User: The target is the subtilisin-chymotrypsin inhibitor WSCI, from Triticinae.

Target sequence: MSSVVKKPLGGNTDTGDHHNQKTEWPELVGKSVEEAKKVILQDKSEAQIVVLPVGTIVTMEYRIDRVRLFVDSLDKIAQVPRVG

Starting nanobody, numbered sequentially along its chain: EVQLVESGGGLVQAGGSLRLFCAASGFTFSDYSMAWLRQAPGKRREWVADIQPNGNIYYADSVKDRFTISRDNAKNTVSLQMNSLKPEDTAIYFCARYRIYTGSTVSSGGPSGFYWGQGTQVTVSS

Here is the predicted structure of the unmutated complex.
């Protein structure tokens, strides 16, 4: 029961771009790394973004603040970016 | 010019140990996360271990408890101690650097991103 992530509560909770539930960005496939960084940070201001070549097999540990961007040889987003 | 030069590879019997080294130059080493990747013949390149500037360390499940990554910011080196080696650990091992981007670094100039060296061969015989 302790694993439930709760949204901020209260009468005045919308003070910026809060997307507490967004964990993936399918709209970014094909976009540049710079566009992707902007969109992700607008949606998730605490994001820690890591850029890696597509096809790199990564660890399975989950990080709620991390978003990995897998890019092709033209530095375009090749996989749906996801929190983890 | 960014350079990552791996060494310490070789032929070793199953159950044995090797220590890999990576000498880094051409960038502010202490600002970067460092990683070891490997690629076996006919396989995709896989992440093995990494170590962040703050000392946080992560391992692939397949090497956890057998491999140990460490870094020496004074010597600009990263190393990988590999114990209890198995034939499936046979691969070319690459040293890599990468950077974590946050809101404060979104518009930063300068060379960043992922770079890896030429690799060093590790062969584990049964």
């Amino acid at each position: 029961m302790s694993s439930v992530v709760k949204k901020p509560l209260g009468g005045n909770t919308d003070t910026g771009d809060h997307h507490n539930q967004k964990t993936e960005w399918p709209e970014l496939v094909g976009k540049s790394v710079e566009e992707a960084k902007k969109v992700i940070l607008q949606d998730k201001s605490e994001a820690q973004i890591v850029v890696l070549p597509v096809g790199t097999i990564v660890t399975m540990e989950y990080r709620i603040d991390r978003v990995r961007l897998f890019v092709d040889s033209l530095d375009k987003i090749a996989q749906v970016p996801r929190v983890g | 010019e960014v350079q990552l030069v791996e060494s310490g590879g070789g032929l070793v019997q199953a159950g044995g140990s090797l220590r890999l080294f990576c000498a880094a130059s051409g960038f502010t080493f202490s600002d970067y996360s460092m990683a070891w990747l490997r690629q076996a013949p006919g396989k995709r390149r896989e992440w093995v271990a990494d170590i962040q500037p703050n000392g946080n360390i992560y391992y692939a499940d397949s090497v956890k408890d057998r491999f140990t990554i460490s870094r020496d910011n004074a010597k600009n080196t990263v190393s990988l101690q590999m114990n209890s080696l198995k034939p499936e650990d046979t691969a070319i091992y690459f040293c890599a650097r990468y950077r974590i981007y946050t809101g404060s670094t979104v518009s930063s100039g300068g060379p960043s991103g992922f770079y890896w060296g030429q690799g060093t061969q590790v062969t584990v015989s049964s």

Model: All structures here are computer models, and the effects on binding are predicted from them, not measured.

User: What does p.Val106Leu do in the nanobody's CDR3 loop?

Model: The predicted effect is neutral. Val106 has no steady contact with the target, while the longer leucine reaches the target's Lys37 and Leu41. The added contact brings no clear advantage, so the starting design stays.

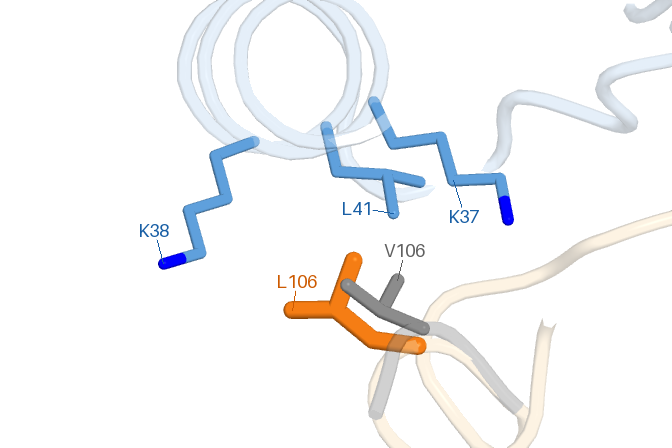
The p.Val106Leu replacement, with the old side chain in gray, the new one in orange, and target residues Lys37, Lys38 and Leu41 in blue. Throughout, dashed lines are the polar contacts of just the one model drawn; only those that persist from model to model count as bonds in the text.

User: What about p.Tyr101Ile, in the same loop?

Model: Its predicted effect is negative. Tyr101 lies against the target's Lys37, Ile49 and Val51, and its backbone hydrogen-bonds to that of Ile49. The isoleucine variant cannot be placed reliably, so its contacts are unknown. A short, branched side chain may cover this patch less well than a ring, and tyrosine stays.

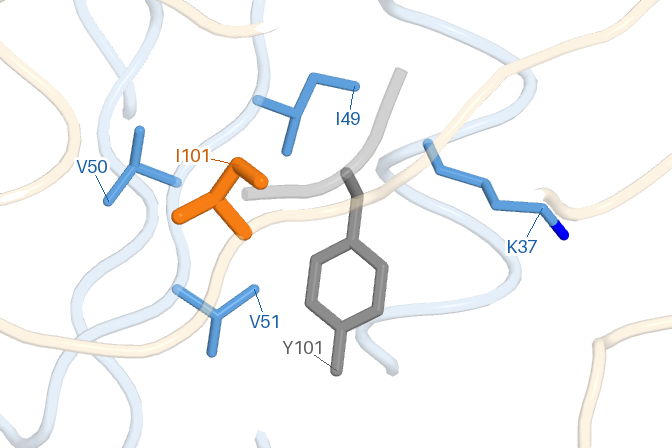
The p.Tyr101Ile replacement beside target residues Lys37, Ile49, Val50 and Val51.

User: And p.Tyr101Asn + p.Phe114Tyr?

Model: The pair is negative in the prediction and is dropped. Phe114, also in CDR3, normally rests on the target's Leu52 and Pro53. Both replacements put more polar groups at largely nonpolar contacts, which could be costly, but the variant's binding geometry is uncertain and their effects cannot be separated.

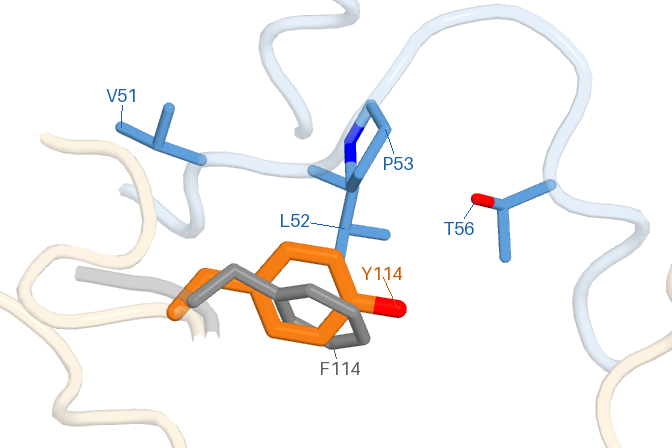
The p.Phe114Tyr replacement, overlaid on the earlier design's pose, with target residues Val51, Leu52, Pro53 and Thr56.

User: How does p.Gly103Leu + p.Val106Ala fare?

Model: This step has a strongly positive predicted effect and gives the best design so far. In CDR3, Gly103 only grazes the target's Leu41, whereas leucine settles against it. Ala106 lightly brushes Glu34, Lys37 and Leu41 on the target's helix, where valine had no lasting contact. The loop may now fit the helix better, though neither replacement can be credited alone.

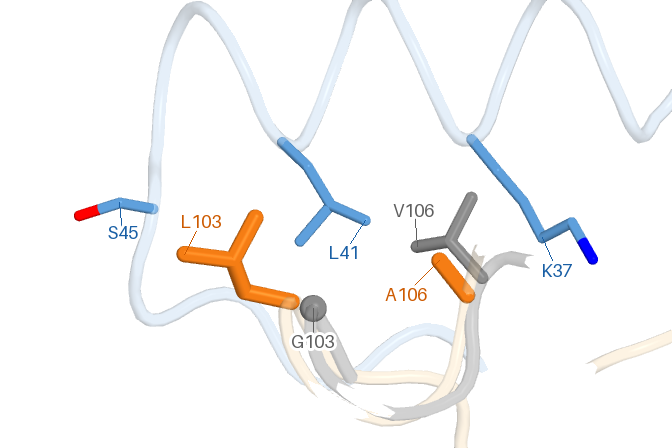
The p.Gly103Leu + p.Val106Ala replacements with target residues Lys37, Leu41 and Ser45.

User: With those two in place, what does p.Tyr101Lys do?

Model: The predicted effect is strongly negative, so Tyr101 remains. No dependable pose emerges with lysine. Losing the ring that covers the target's Lys37, Ile49 and Val51 probably hurts, and a positive charge near that Lys37 may add repulsion.

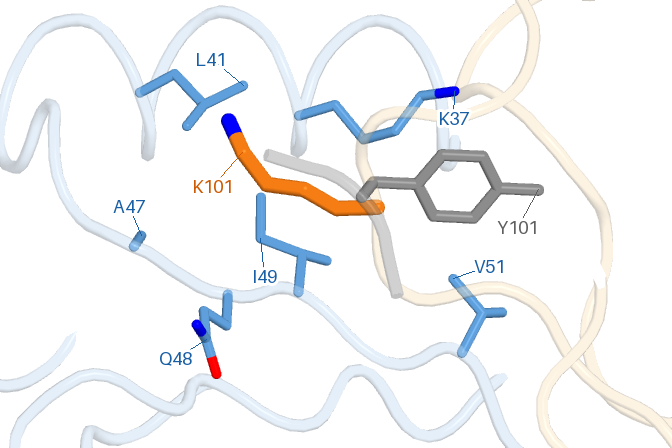
The p.Tyr101Lys replacement, overlaid on the earlier design's pose, among target residues including Lys37, Ile49 and Val51.

User: What happens with p.Leu103Arg?

Model: The prediction is essentially unchanged, and leucine is kept. Arginine leans on the target's Ser45 instead of Leu41. This suggests that the nonpolar contact with Leu41 is not indispensable, since another long side chain does about as well with a different partner.

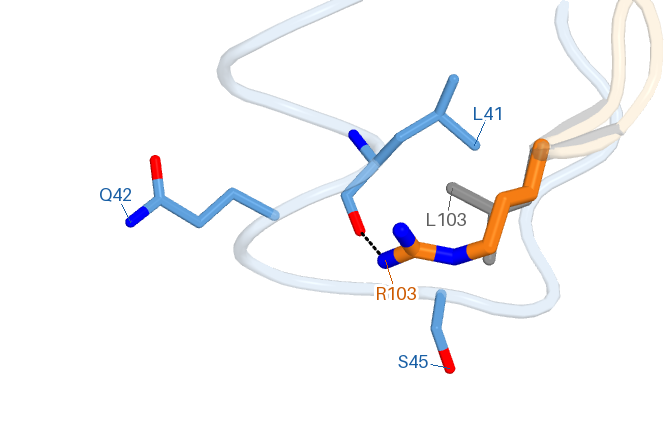
The p.Leu103Arg replacement near target residues Leu41, Gln42 and Ser45.

User: And p.Arg99Pro + p.Phe114Leu?

Model: Together they have a large negative predicted effect and are set aside. Arg99 in CDR3 only skims the target's Ile49 and Val50, while the nanobody's Phe114 covers the target's Leu52 and Pro53. The new contacts are unresolved. Proline could distort the loop, leucine could offer too little surface, or both.

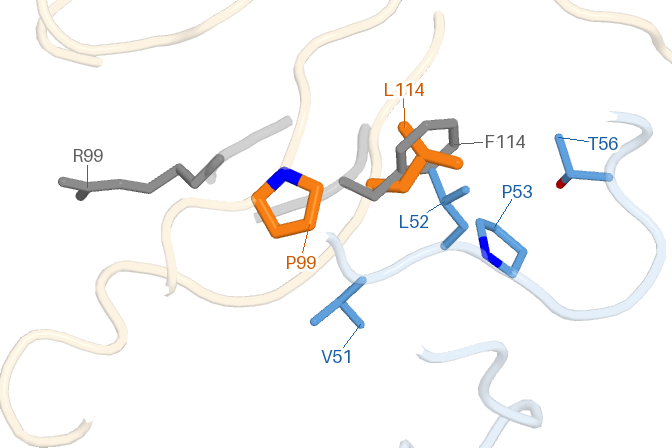
The p.Arg99Pro + p.Phe114Leu replacements, overlaid on the earlier design's pose, with target residues Val51, Leu52, Pro53 and Thr56.

User: What does p.Tyr98Phe do?

Model: The predicted effect is positive, and Phe98 joins Leu103 and Ala106 in the best design so far. Either ring at this CDR3 position sits on Val50, in a strand of the target. Removing the hydroxyl plausibly suits that nonpolar neighbor, although the shared contact does not itself explain the gain. Elsewhere, the nanobody's framework residue Glu46 loses touch with the target's Ile57.

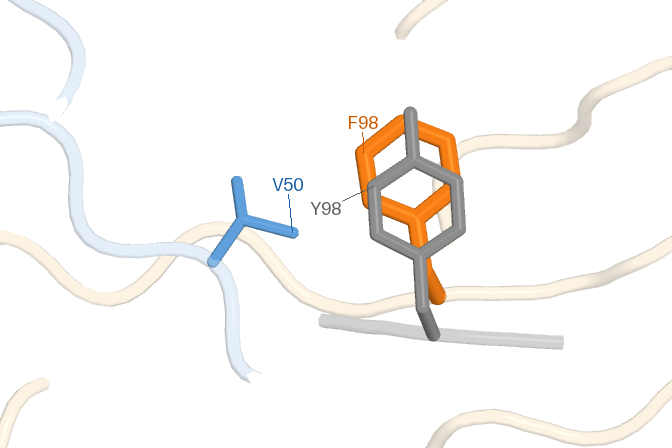
The p.Tyr98Phe replacement beside target residue Val50.

User: From there, how about p.Ser112Asp?

Model: It comes out strongly negative in the prediction, so serine stays. Ser112 in CDR3 nestles against the target's Val51 and hydrogen-bonds to its backbone. The aspartate variant has no trustworthy placement. A larger, charged group that cannot donate a hydrogen bond may be a poor match so close to the target's strand.

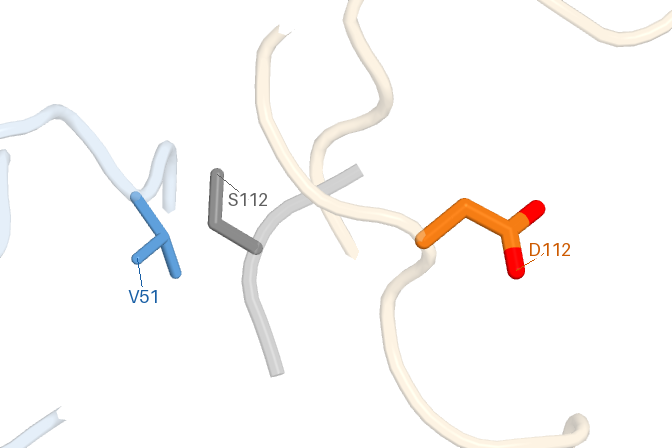
The p.Ser112Asp replacement, overlaid on the earlier design's pose, with target residue Val51.

User: What is the effect of p.Asp50Ser + p.Tyr101Phe?

Model: A strongly negative effect is predicted, and neither is kept. Asp50 in CDR2 forms a salt bridge with the target's Arg63, which neutral serine cannot reproduce. Phenylalanine retains the ring that Tyr101 lays against the target's Lys37 and Val51, but lacks the hydroxyl. With two changes and an uncertain pose, the loss cannot be assigned to either the charge or the hydroxyl.

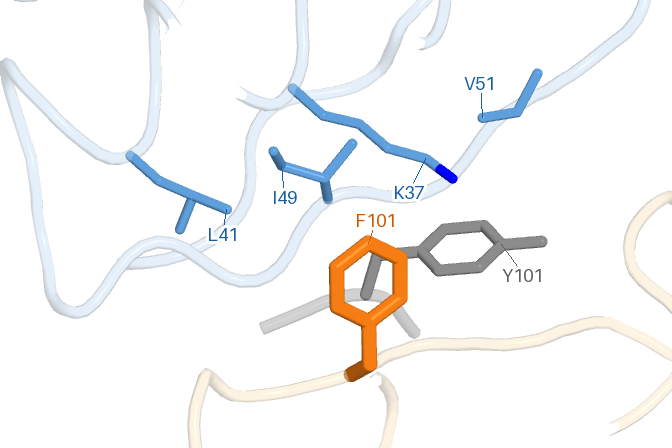
The p.Tyr101Phe replacement, overlaid on the earlier design's pose, with target residues Lys37, Leu41, Ile49 and Val51.

User: And p.Gly110Trp?

Model: The predicted effect is negative by a wide margin. Gly110 in CDR3 just reaches the target's Glu34 and Lys37, and with tryptophan the model settles on no clear arrangement. The loop may need glycine's small size or backbone freedom, and glycine is retained.

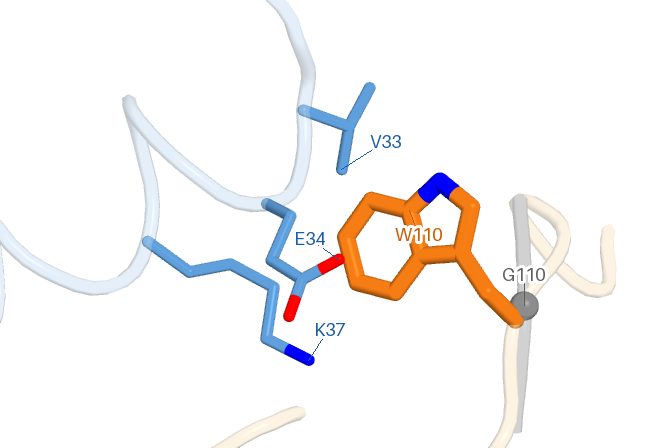
The p.Gly110Trp replacement near target residues Val33, Glu34 and Lys37.

User: How does p.Tyr101Leu compare?

Model: This step is strongly negative in the prediction, leaving tyrosine in place. Leucine preserves the backbone hydrogen bond to the target's Ile49 and the contact with Lys37, but lies against Ile49 instead of Val51. The nanobody's Glu46 and Thr102 gain contacts with the target's Ile57 and Gln48, respectively, while the nanobody's Trp47 and Ser112 lose their packing against the target's Thr59 and Val51. The backbone bond thus seems insufficient, and the tyrosine side chain itself appears to matter.

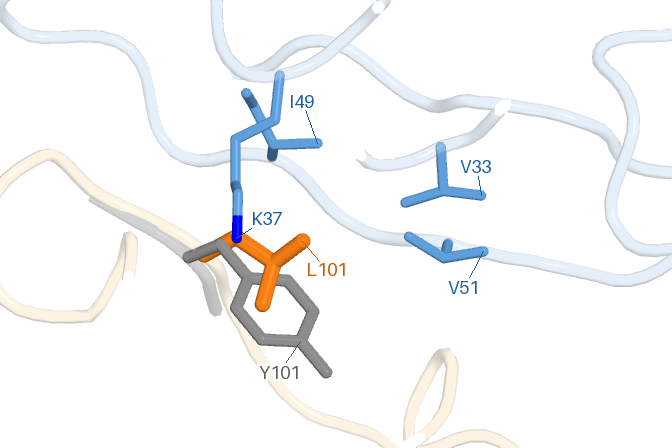
The p.Tyr101Leu replacement with target residues Val33, Lys37, Ile49 and Val51.

User: What about p.Arg99Asp + p.Leu103Gly?

Model: Their predicted effect is strongly negative, so both are discarded. Aspartate reverses the charge at a position only lightly touching the target's Ile49 and Val50, and glycine removes the side chain resting on the target's Leu41. Either could be responsible, and there is no reliable model of the new interface.

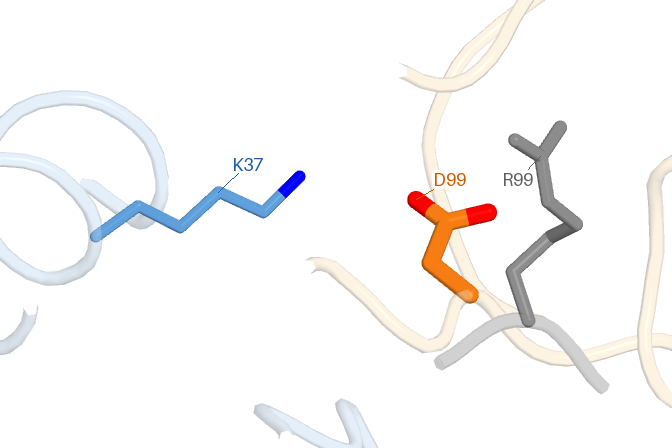
The p.Arg99Asp replacement with target residue Lys37.

User: What does p.Ser33Asn do in CDR1?

Model: It has a large negative predicted effect, and Ser33 stays. Neither serine nor asparagine touches the target consistently, so the contacts do not explain this result.

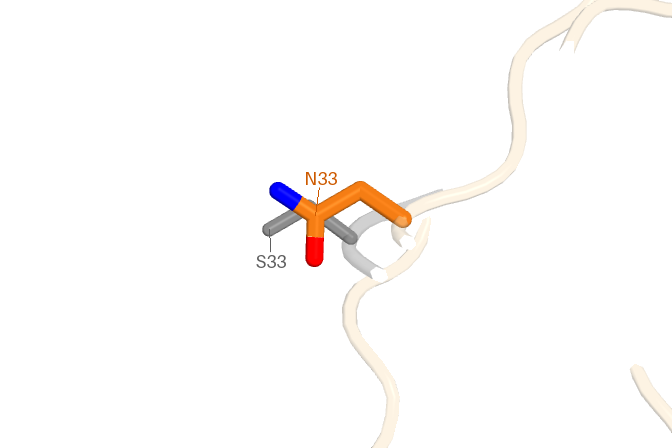
The p.Ser33Asn replacement, with no target residue close enough to be drawn.

User: And p.Gly110Tyr?

Model: The prediction is strongly negative, so glycine remains. Its faint contact with the target's Glu34 and Lys37 is gone, and tyrosine finds no stable partner. The nanobody also shifts, and its Ser112 no longer packs against the target's Val51. As with tryptophan, a bulky ring may disturb the loop's shape.

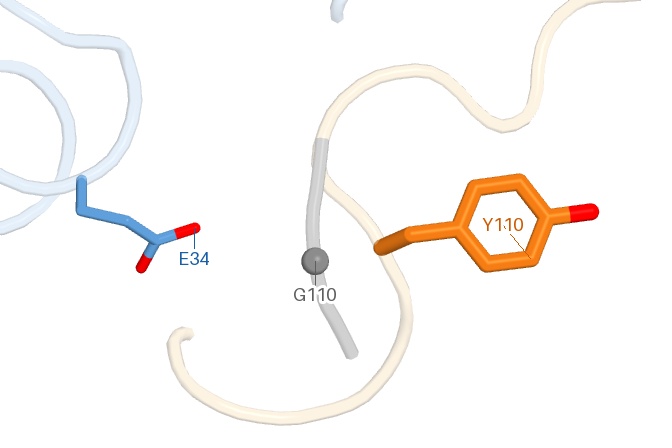
The p.Gly110Tyr replacement near target residue Glu34.

User: How does p.Pro111Ile fare?

Model: The predicted effect is strongly negative, and proline is kept. Pro111 in CDR3 rests against the target's Asp75, while the isoleucine variant's placement is unclear. Proline's constrained backbone may hold a turn that isoleucine cannot.

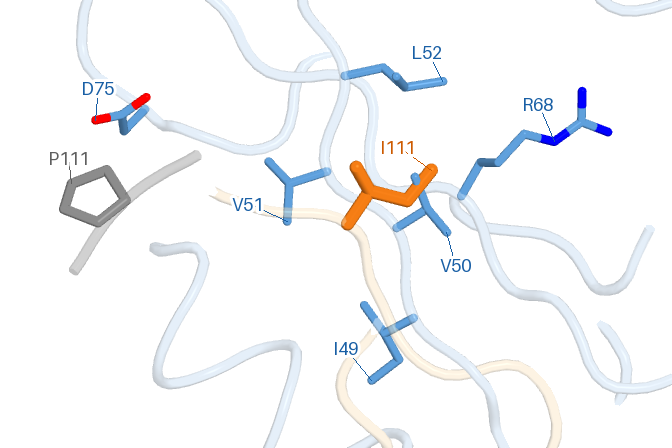
The p.Pro111Ile replacement, overlaid on the earlier design's pose, with target residues including Val51, Arg68 and Asp75.

User: Which design is best overall?

Model: The one carrying p.Tyr98Phe + p.Gly103Leu + p.Val106Ala. Relative to the start, the predicted effect is strongly positive, and the interface is modelled with moderate confidence.

Its sequence: EVQLVESGGGLVQAGGSLRLFCAASGFTFSDYSMAWLRQAPGKRREWVADIQPNGNIYYADSVKDRFTISRDNAKNTVSLQMNSLKPEDTAIYFCARFRIYTLSTASSGGPSGFYWGQGTQVTVSS

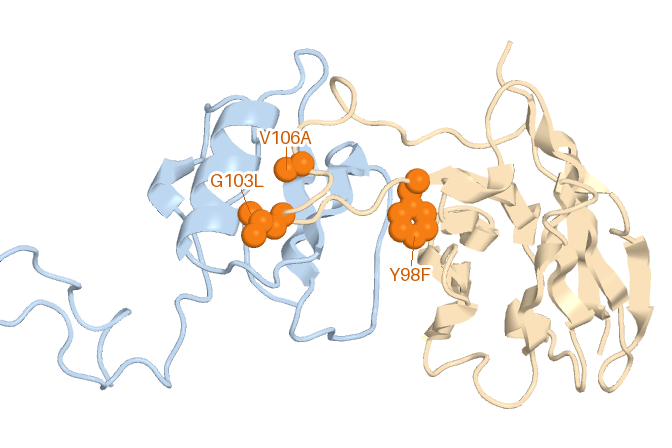
The whole final complex, with the target in pale blue, the nanobody in pale orange, and side chains that differ from the start as orange spheres.

User: What does this target want from a binder?

Model: The predictions favor a CDR3 that covers the target's strands with aromatic and nonpolar side chains: Phe98 on the target's Val50, Ile100 on its Gln48, and Phe114 on its Leu52, Pro53 and Ile57. Tyrosine is preferred at nanobody position 101, spanning the target's Lys37 and Val51 with a backbone bond to Ile49. Facing the target's helix, the favored combination is a long side chain at 103, leucine or arginine, with alanine at 106, whose backbone hydrogen-bonds to the target's Lys37 in the final model.

Outside CDR3, the nanobody's Asp50 and Tyr58 engage the target's Arg63. Framework residues Arg44, Arg45 and Trp47 meet the target's loop around Val58, and framework Trp116 rests on its Pro53, though no step isolates these contributions.

The predictions favor keeping the nanobody's Gly110, Pro111 and Ser112, as well as Ser33 despite its lack of steady contact. They argue against bulky rings at 110, aspartate at 112, and aliphatic side chains or lysine at 101. Changes at 50, 99 and 114 also look unfavorable, but that evidence comes only from paired replacements.